Student: The target is a metal-sulfur cluster biosynthetic enzyme from Mucilaginibacter.

Target sequence: MHSFDITDPDTYIEMEAWERLRSIIDPELHVNIIDLGLVYTIRANSALRMLVVVMTLSSPSCPVGEAILQGVANCLEARFADYKTDVQLTWEPVWGFDNITEEGKKQLWG

Starting minibinder: SREREIKRAIREMKTSIRKMKSTIRQLKAVEPGSKTAQLLDTLLIVYAMMLGKYYRQLVKALQ

Computed backbone of the complex, before any changes:
């Protein structure tokens, strides 16, 4: 979708959620998870008071990964206290270099 | 401080090298072209970029 309807509560919530997740830093790569391209979708349903985040991790089977997923849930629940946040881990599509934003690549290269 | 910057850069370079070695070892154990191999290839590139970053930070801190 190429446009946002700011009067749609779901769109507003999704937009703010995307921005707030920039505060979640991958501790191995030292770049936020949005600029690493680890977050695939965020869906809000204001009628049900639910947020669903579909995301992946840069490291398979890693204890740090569980902490990142919990951090996402905590971050959004702190901002949207009346929403239940469901963070869904997926390995499809496989995370690749092209998922990393230009800003993420700049931070990795330095 | 300059000394803290040097120590951090060296530590991060050592960490990046260790992760590259581990990634290469894992790549040898998986099917070429598999989804796991694709993820490991991405990580190898990323760790190499980070190694270069910390090397340049080290050189700058030594000036």
């Amino acid at each position: 979708m190429h446009s946002f309807d700011i009067t749609d509560p779901d769109t507003y919530i999704e937009m703010e959620a995307w921005e707030r997740l920039r505060s979640i830093i991958d501790p191995e790569l030292h770049v936020n998870i949005i600029d690493l391209g680890l977050v695939y979708t965020i869906r809000a349903n204001s009628a049900l008071r639910m947020l669903v985040v579909v995301m992946t991790l840069s490291s398979p089977s890693c204890p740090v990964g569980e902490a990142i997923l919990q951090g996402v849930a905590n971050c959004l629940e702190a901002r949207f206290a009346d929403y239940k946040t469901d963070v869904q881990l997926t390995w499809e599509p496989v995370w690749g270099f092209d998922n990393i934003t230009e800003e993420g690549k700049k931070q990795l290269w330095g | 401080s300059r000394e803290r910057e040097i120590k951090r850069a060296i530590r991060e370079m050592k960490t990046s090298i260790r992760k590259m070695k581990s990634t290469i070892r894992q790549l040898k154990a998986v099917e070429p072209g598999s989804k796991t191999a694709q993820l490991l290839d991405t990580l190898l590139i990323v760790y190499a970029m980070m190694l270069g970053k910390y090397y340049r930070q080290l050189v700058k801190a030594l000036q």

Tutor: Every structure and binding outcome here is computed, not measured.

Student: How does K19V+K53Y change binding? Binder Lys19 forms a salt bridge with target Glu28, while binder Lys53 hydrogen-bonds to the target's Gln107 backbone and lies against Trp109 and Gly110.

Tutor: It sharply erodes predicted binding, and no reliable complex emerges. Losing either lysine's polar contact could be responsible. The starting design remains our reference.

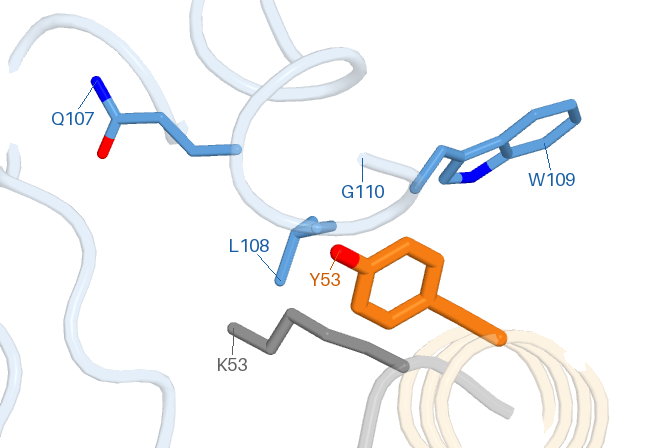
K53Y beside target Gln107, Leu108 and Trp109, with the old side chain gray, the new one orange and target residues blue. Dashes in these pictures mark polar contacts in a single prediction; only those that persist from model to model count as bonds in the text.

Student: Would L43M+K53F bind any differently? Leu43 rests against target Ser58 and Trp95, and Lys53 bonds to the target backbone.

Tutor: Yes, far more weakly in the prediction, with no dependable pose. Phenylalanine cannot donate lysine's hydrogen bond, though Met43 may also contribute.

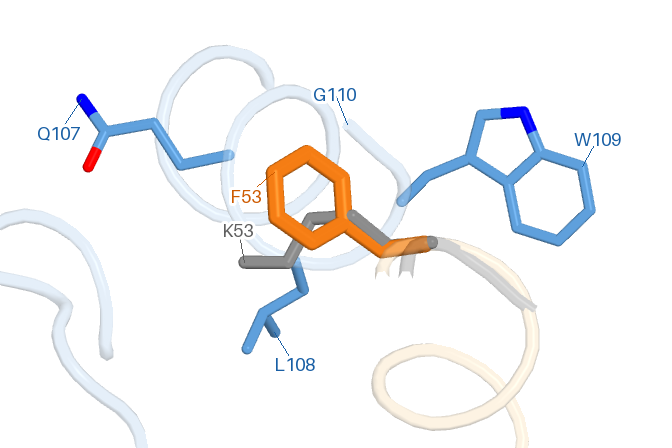
K53F laid onto the earlier design's pose, near target Gln107 and Trp109.

Student: Does V46I+M49L weaken the interaction? Val46 touches target Leu29 and Leu108; Met49 touches target Phe97, Leu108 and Trp109.

Tutor: No, the predicted interaction tightens, and this becomes the reference. Ile46 reaches target Trp95, Phe97, Leu108 and Trp109, while Leu49 keeps Phe97 and Trp109. Isoleucine's extra carbon may fill this hydrophobic patch better, but the two changes share the credit.

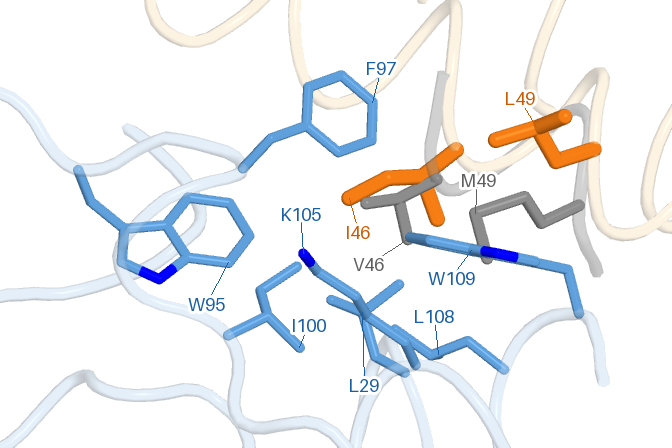
V46I+M49L among target Trp95, Phe97, Leu108 and Trp109.

Student: Could R11K+L39R+L43F boost binding? Arg11 has no steady partner, Leu39 meets target Ser58, Ser59, Pro60 and Trp95, and Leu43 meets Ser58.

Tutor: No, it is predicted to reduce binding greatly. Lys11 stays uninvolved, Arg39 hydrogen-bonds to the target's Leu57 and Ser58 backbone, and Phe43 touches Ser58, Ser59 and Trp95. Those contacts don't explain the loss, though the larger side chains may fit awkwardly.

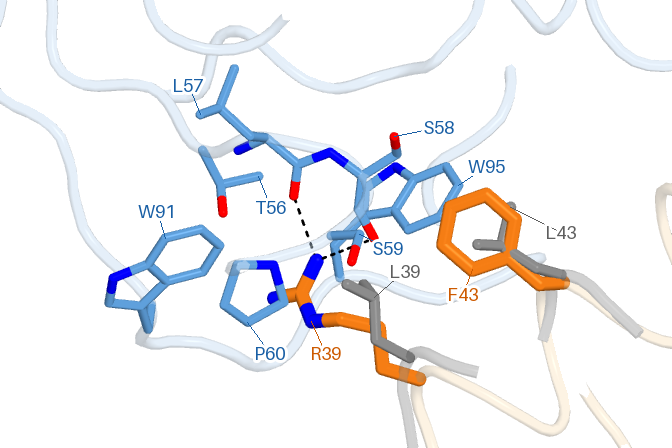
L39R+L43F near target Leu57, Ser58 and Trp95.

Student: What's the likely effect of K19E+R56W? Lys19 pairs with target Glu28, and Arg56 hydrogen-bonds to the target's Trp109 backbone.

Tutor: A large predicted loss, with no trustworthy pose. Glu19 could repel target Glu28, and tryptophan probably cannot reproduce arginine's long polar reach.

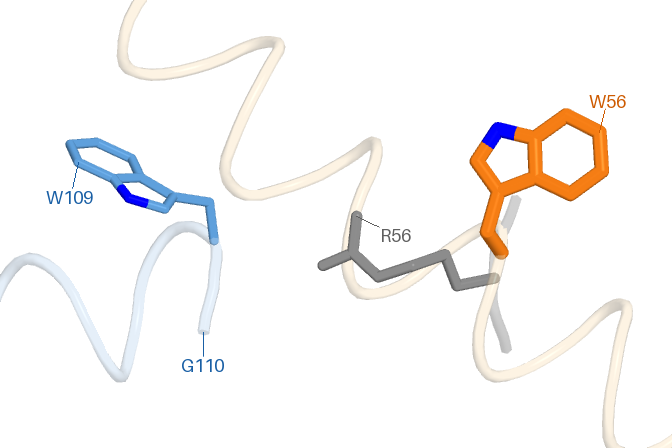
R56W laid onto the earlier design's pose, beside target Trp109 and Gly110.

Student: Would K35R+I46V+K53E disrupt binding? Lys35 forms a salt bridge with target Glu92, Ile46 sits in the hydrophobic patch, and Lys53 bonds to the target's Gln107 and Leu108 backbone.

Tutor: Yes, predicted binding is badly disrupted, without a convincing complex. Arg35 preserves the charge, so I suspect the smaller Val46 or Glu53, which is poorly suited to backbone oxygens.

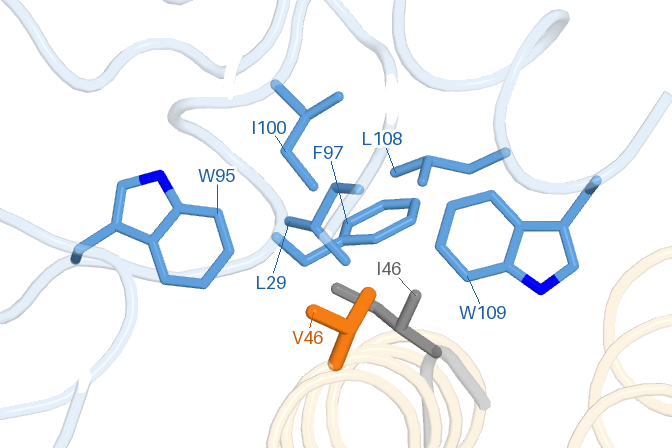
I46V among target Trp95, Phe97, Leu108 and Trp109.

Student: How does L39Q+D41M+Y47H change binding? Leu39 lies along target Ser58 to Pro60 and Trp95, Asp41 has no steady partner, and Tyr47 bonds to target Glu28 and touches Leu29.

Tutor: It boosts predicted binding, giving a new reference. Gln39 hydrogen-bonds to the target's Leu57 and Ser58 backbone and rests on Pro60 and Trp91. His47 keeps the Glu28 bond, Met41 makes no steady contact, and binder Gln26 gains a bond to target Ser61. A neutral amide plausibly suits that loop's exposed backbone, though no change is isolated.

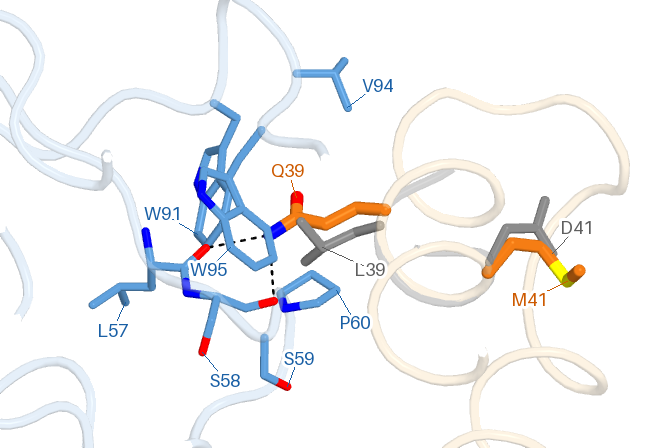
L39Q+D41M with target Leu57, Ser58, Pro60 and Trp91.

Student: Would Q26E+Q39L+L49M bind any differently? Gln26 bonds to target Ser61, Gln39 bonds to the target loop's backbone, and Leu49 touches target Trp109.

Tutor: Yes, much more weakly, as modelled. Glu26 and Met49 retain those partners, but Leu39 only nestles against the target without hydrogen bonding. Those lost bonds may matter, as may the added negative charge.

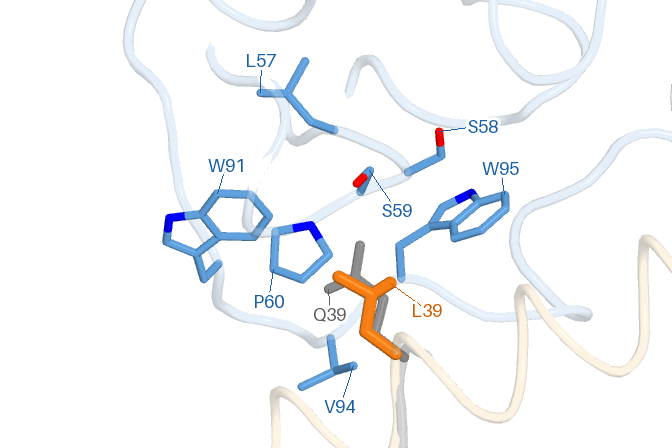
Q39L beside target Leu57, Ser58 and Pro60.

Student: Does L43F+M50Q weaken the interaction? Leu43 now touches target Glu28, Leu29 and Ser59, and Met50 touches target Leu108.

Tutor: Yes, the predicted interaction weakens greatly. Phe43 adds target Ser58 and Gln50 bonds to the Leu108 backbone, but binder His47 loses its bond to target Glu28. The ring may displace its neighbours, or glutamine may cover Leu108 poorly.

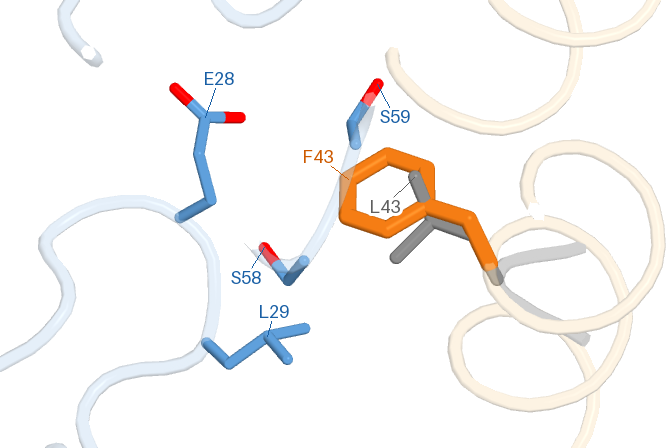
L43F near target Glu28, Leu29, Ser58 and Ser59.

Student: Could K19L+M50Y boost binding? Lys19 now bonds to the target's Glu28 backbone, and Met50 rests on target Leu108.

Tutor: No, it is expected to reduce binding severely, and the model finds no credible pose. A rigid tyrosine may not fit where methionine bends, though Leu19 could also be responsible.

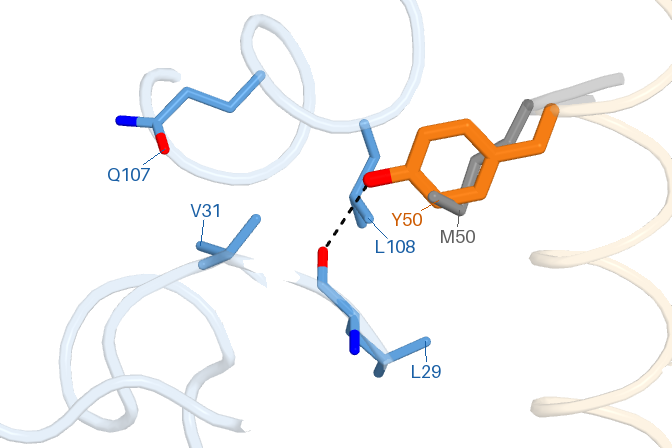
M50Y near target Leu29 and Leu108.

Student: What's the likely effect of L43I+I46V+H47F? Leu43 touches target Glu28, Leu29 and Ser59, Ile46 fills the hydrophobic patch, and His47 bonds to target Glu28.

Tutor: A large loss in computed binding. Ile43 shifts to target Leu29 and Trp95, Val46 no longer reaches either, and Phe47 touches Leu29 without bonding to Glu28. Thinner packing and the missing bond probably both count.

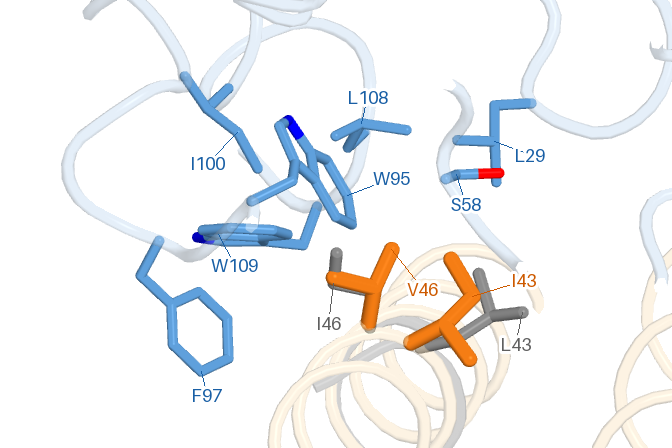
L43I+I46V among target Leu29, Trp95 and Phe97.

Student: Would I45M+I46Q disrupt binding? Ile45 leans on target Phe97, and Ile46 contacts target Leu29, Trp95, Phe97, Leu108 and Trp109.

Tutor: Yes, predicted binding is heavily disrupted, with no reliable pose. Burying a polar amide among those oily side chains is the likelier cause, although Met45 isn't tested separately.

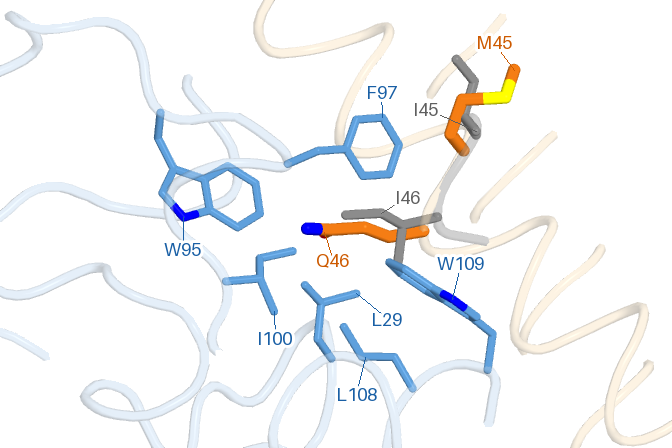
I45M+I46Q laid onto the earlier design's pose, near target Phe97, Leu108 and Trp109.

Student: How does E12D+K19W change binding? Glu12 has no steady partner, and Lys19 bonds to the target's Glu28 backbone.

Tutor: It boosts predicted binding and becomes the reference. Asp12 makes no steady contact either, while Trp19 lies against target Glu28. Its broad ring may more than repay the lost bond, though an indirect effect of Asp12 is possible. So position 19 can do without a positive charge.

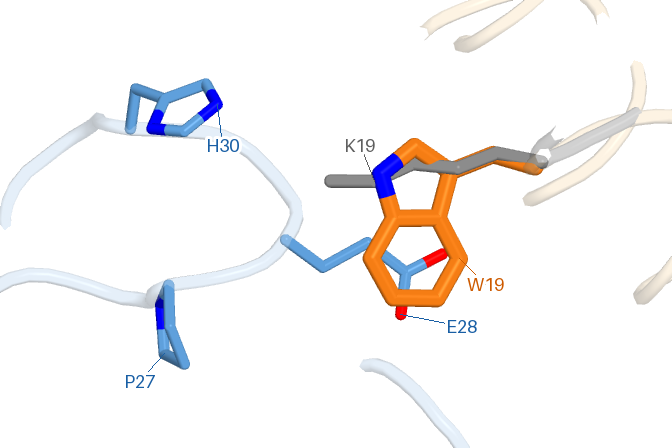
K19W beside target Pro27, Glu28 and His30.

Student: Would Q39K+L43K+L49F bind any differently? Gln39 bonds to the target's Leu57 and Ser58, Leu43 meets its Glu28, Leu29 and Ser59, and Leu49 its Trp109.

Tutor: Yes, far more weakly in the prediction, with no dependable complex. Partly burying two lysines could be costly, and Phe49 may crowd the target.

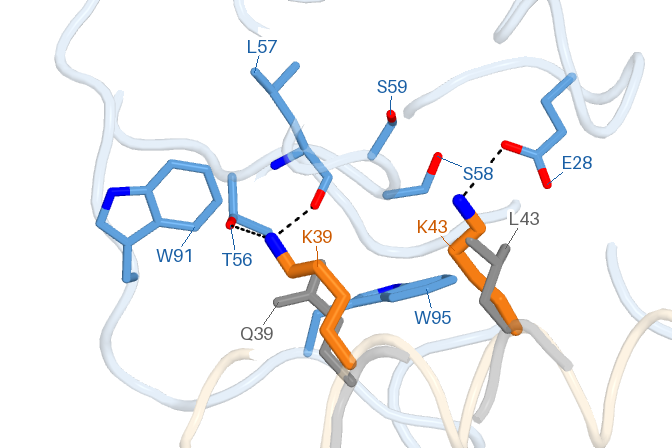
Q39K+L43K near target Glu28, Leu57 and Ser58.

Student: Does Q39V+L49M weaken the interaction? Gln39 holds the target loop's backbone, and Leu49 touches target Trp109.

Tutor: Yes, it weakens the predicted interaction. Met49 keeps Trp109, but Val39 touches only target Pro60. Valine is short and cannot make glutamine's hydrogen bonds, which probably contributes.

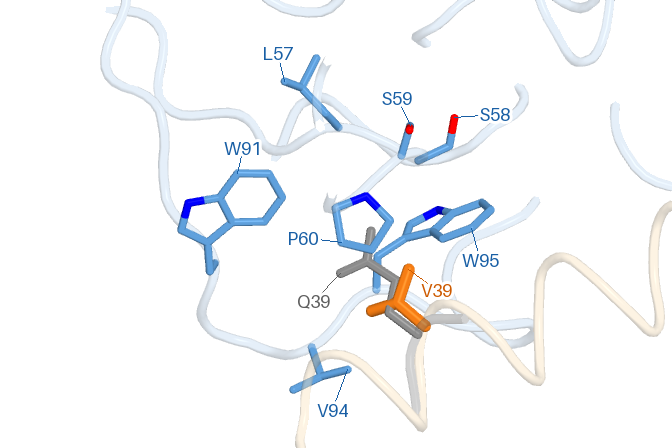
Q39V near target Leu57, Ser58 and Pro60.

Student: Could L43F+K53R boost binding? Leu43 sits by target Glu28, Leu29 and Ser59; Lys53 bonds to the target's Gln107 backbone and touches Leu108 and Trp109.

Tutor: No, predicted binding drops sharply. Arg53 bonds to the backbone of both Gln107 and Leu108. Phe43 trades target Ser59 for Ser58, and binder His47 shifts its bond from target Glu28's side chain to its backbone. Phe43 has now appeared in three large predicted losses, suggesting it is too bulky, though it never comes alone.

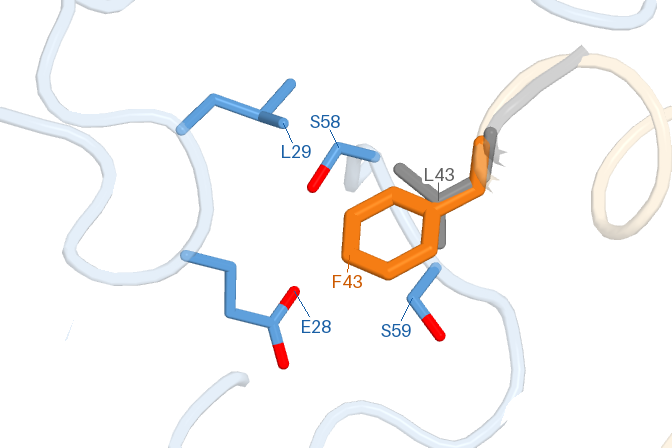
L43F beside target Glu28, Leu29 and Ser58.

Student: What's the likely effect of Q38F+Q39M+M50K? Gln38 touches target Val94, Gln39 bonds to the target loop, and Met50 touches target Leu29 and Leu108.

Tutor: A predicted loss in binding. Phe38 keeps Val94, Met39 rests on target Pro60, Trp91 and Val94 without hydrogen bonds, and Lys50 gives up Leu29. Both the missing bonds and reduced hydrophobic cover could matter.

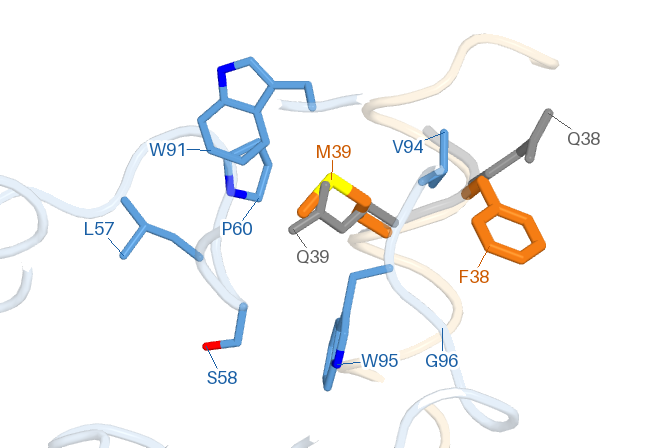
Q38F+Q39M near target Pro60, Trp91 and Val94.

Student: Would W19H+Q39M disrupt binding? Trp19 lies on target Glu28, and Gln39 bonds to the target's Leu57 and Ser58 backbone.

Tutor: Yes, predicted binding suffers. His19 still touches Glu28, with a smaller ring. Met39 keeps target Pro60 and Trp91 but lacks the bonds, again suggesting that packing alone doesn't replace glutamine.

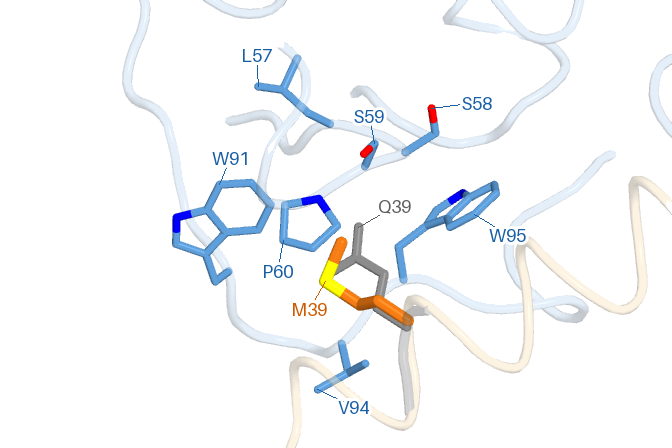
Q39M beside target Leu57, Ser58, Pro60 and Trp91.

Student: How does K35E+K53S change binding? Lys35 pairs with target Glu92 and touches Val94, while Lys53 bonds to the target's Gln107 backbone.

Tutor: It greatly erodes predicted binding, and the binder adopts a different pose. Glu35 has no steady partner, and Ser53 bonds to target Asn45 and touches target Leu48. Charge repulsion from Glu92 and serine's short reach may release both ends of the interface.

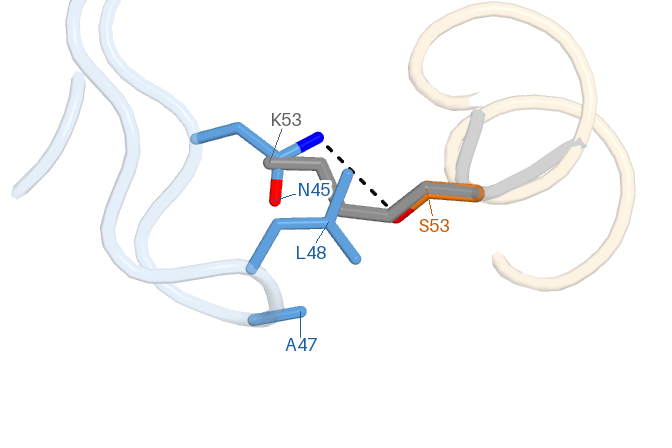
K53S with the old binder laid onto the new pose, near target Asn45, Ala47 and Leu48.

Student: Which design is best overall?

Tutor: The reference carrying E12D+K19W+L39Q+D41M+V46I+Y47H+M49L. It is predicted to bind far better than the start, with a confidently modelled interface.

Final minibinder: SREREIKRAIRDMKTSIRWMKSTIRQLKAVEPGSKTAQQLMTLLIIHALMLGKYYRQLVKALQ

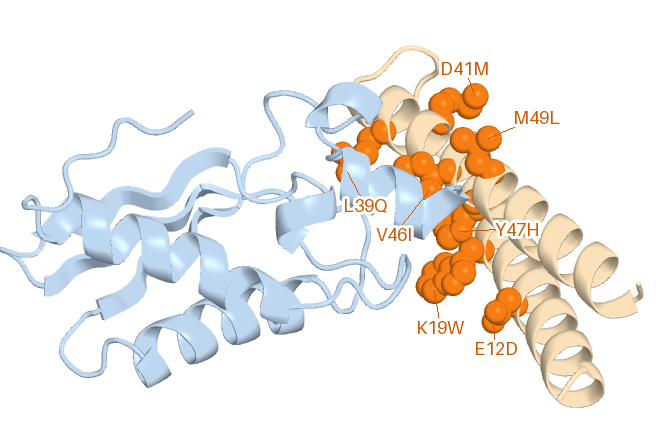
The final complex, with the target pale blue, the binder pale orange and side chains that differ from the start as orange spheres.

Student: What does this target want from a binder?

Tutor: The predictions favor a hydrophobic centre on the binder's second helix. Ile46 sits among target Trp95, Phe97, Leu108 and Trp109, supported by binder Ile45, Leu49 and Met50. Binder Leu43 provides a medium-sized side chain beside target Glu28, Leu29 and Ser59.

Around that centre, they favor well-placed polar groups: binder Gln39 for the target's Leu57 and Ser58 backbone, His47 for its Glu28, and Lys35 for its Glu92. Long, positive Lys53 and Arg56 reach the target backbone at Gln107 and Trp109. From the first helix, Trp19 covers target Glu28 and Gln26 bonds to target Ser61.

They disfavor phenylalanine at binder position 43, smaller or polar residues at 46, hydrophobic replacements for Gln39, acids facing the target's glutamates, and replacing Lys53 or Met50. Because every round combines changes, these preferences at individual positions remain inferences.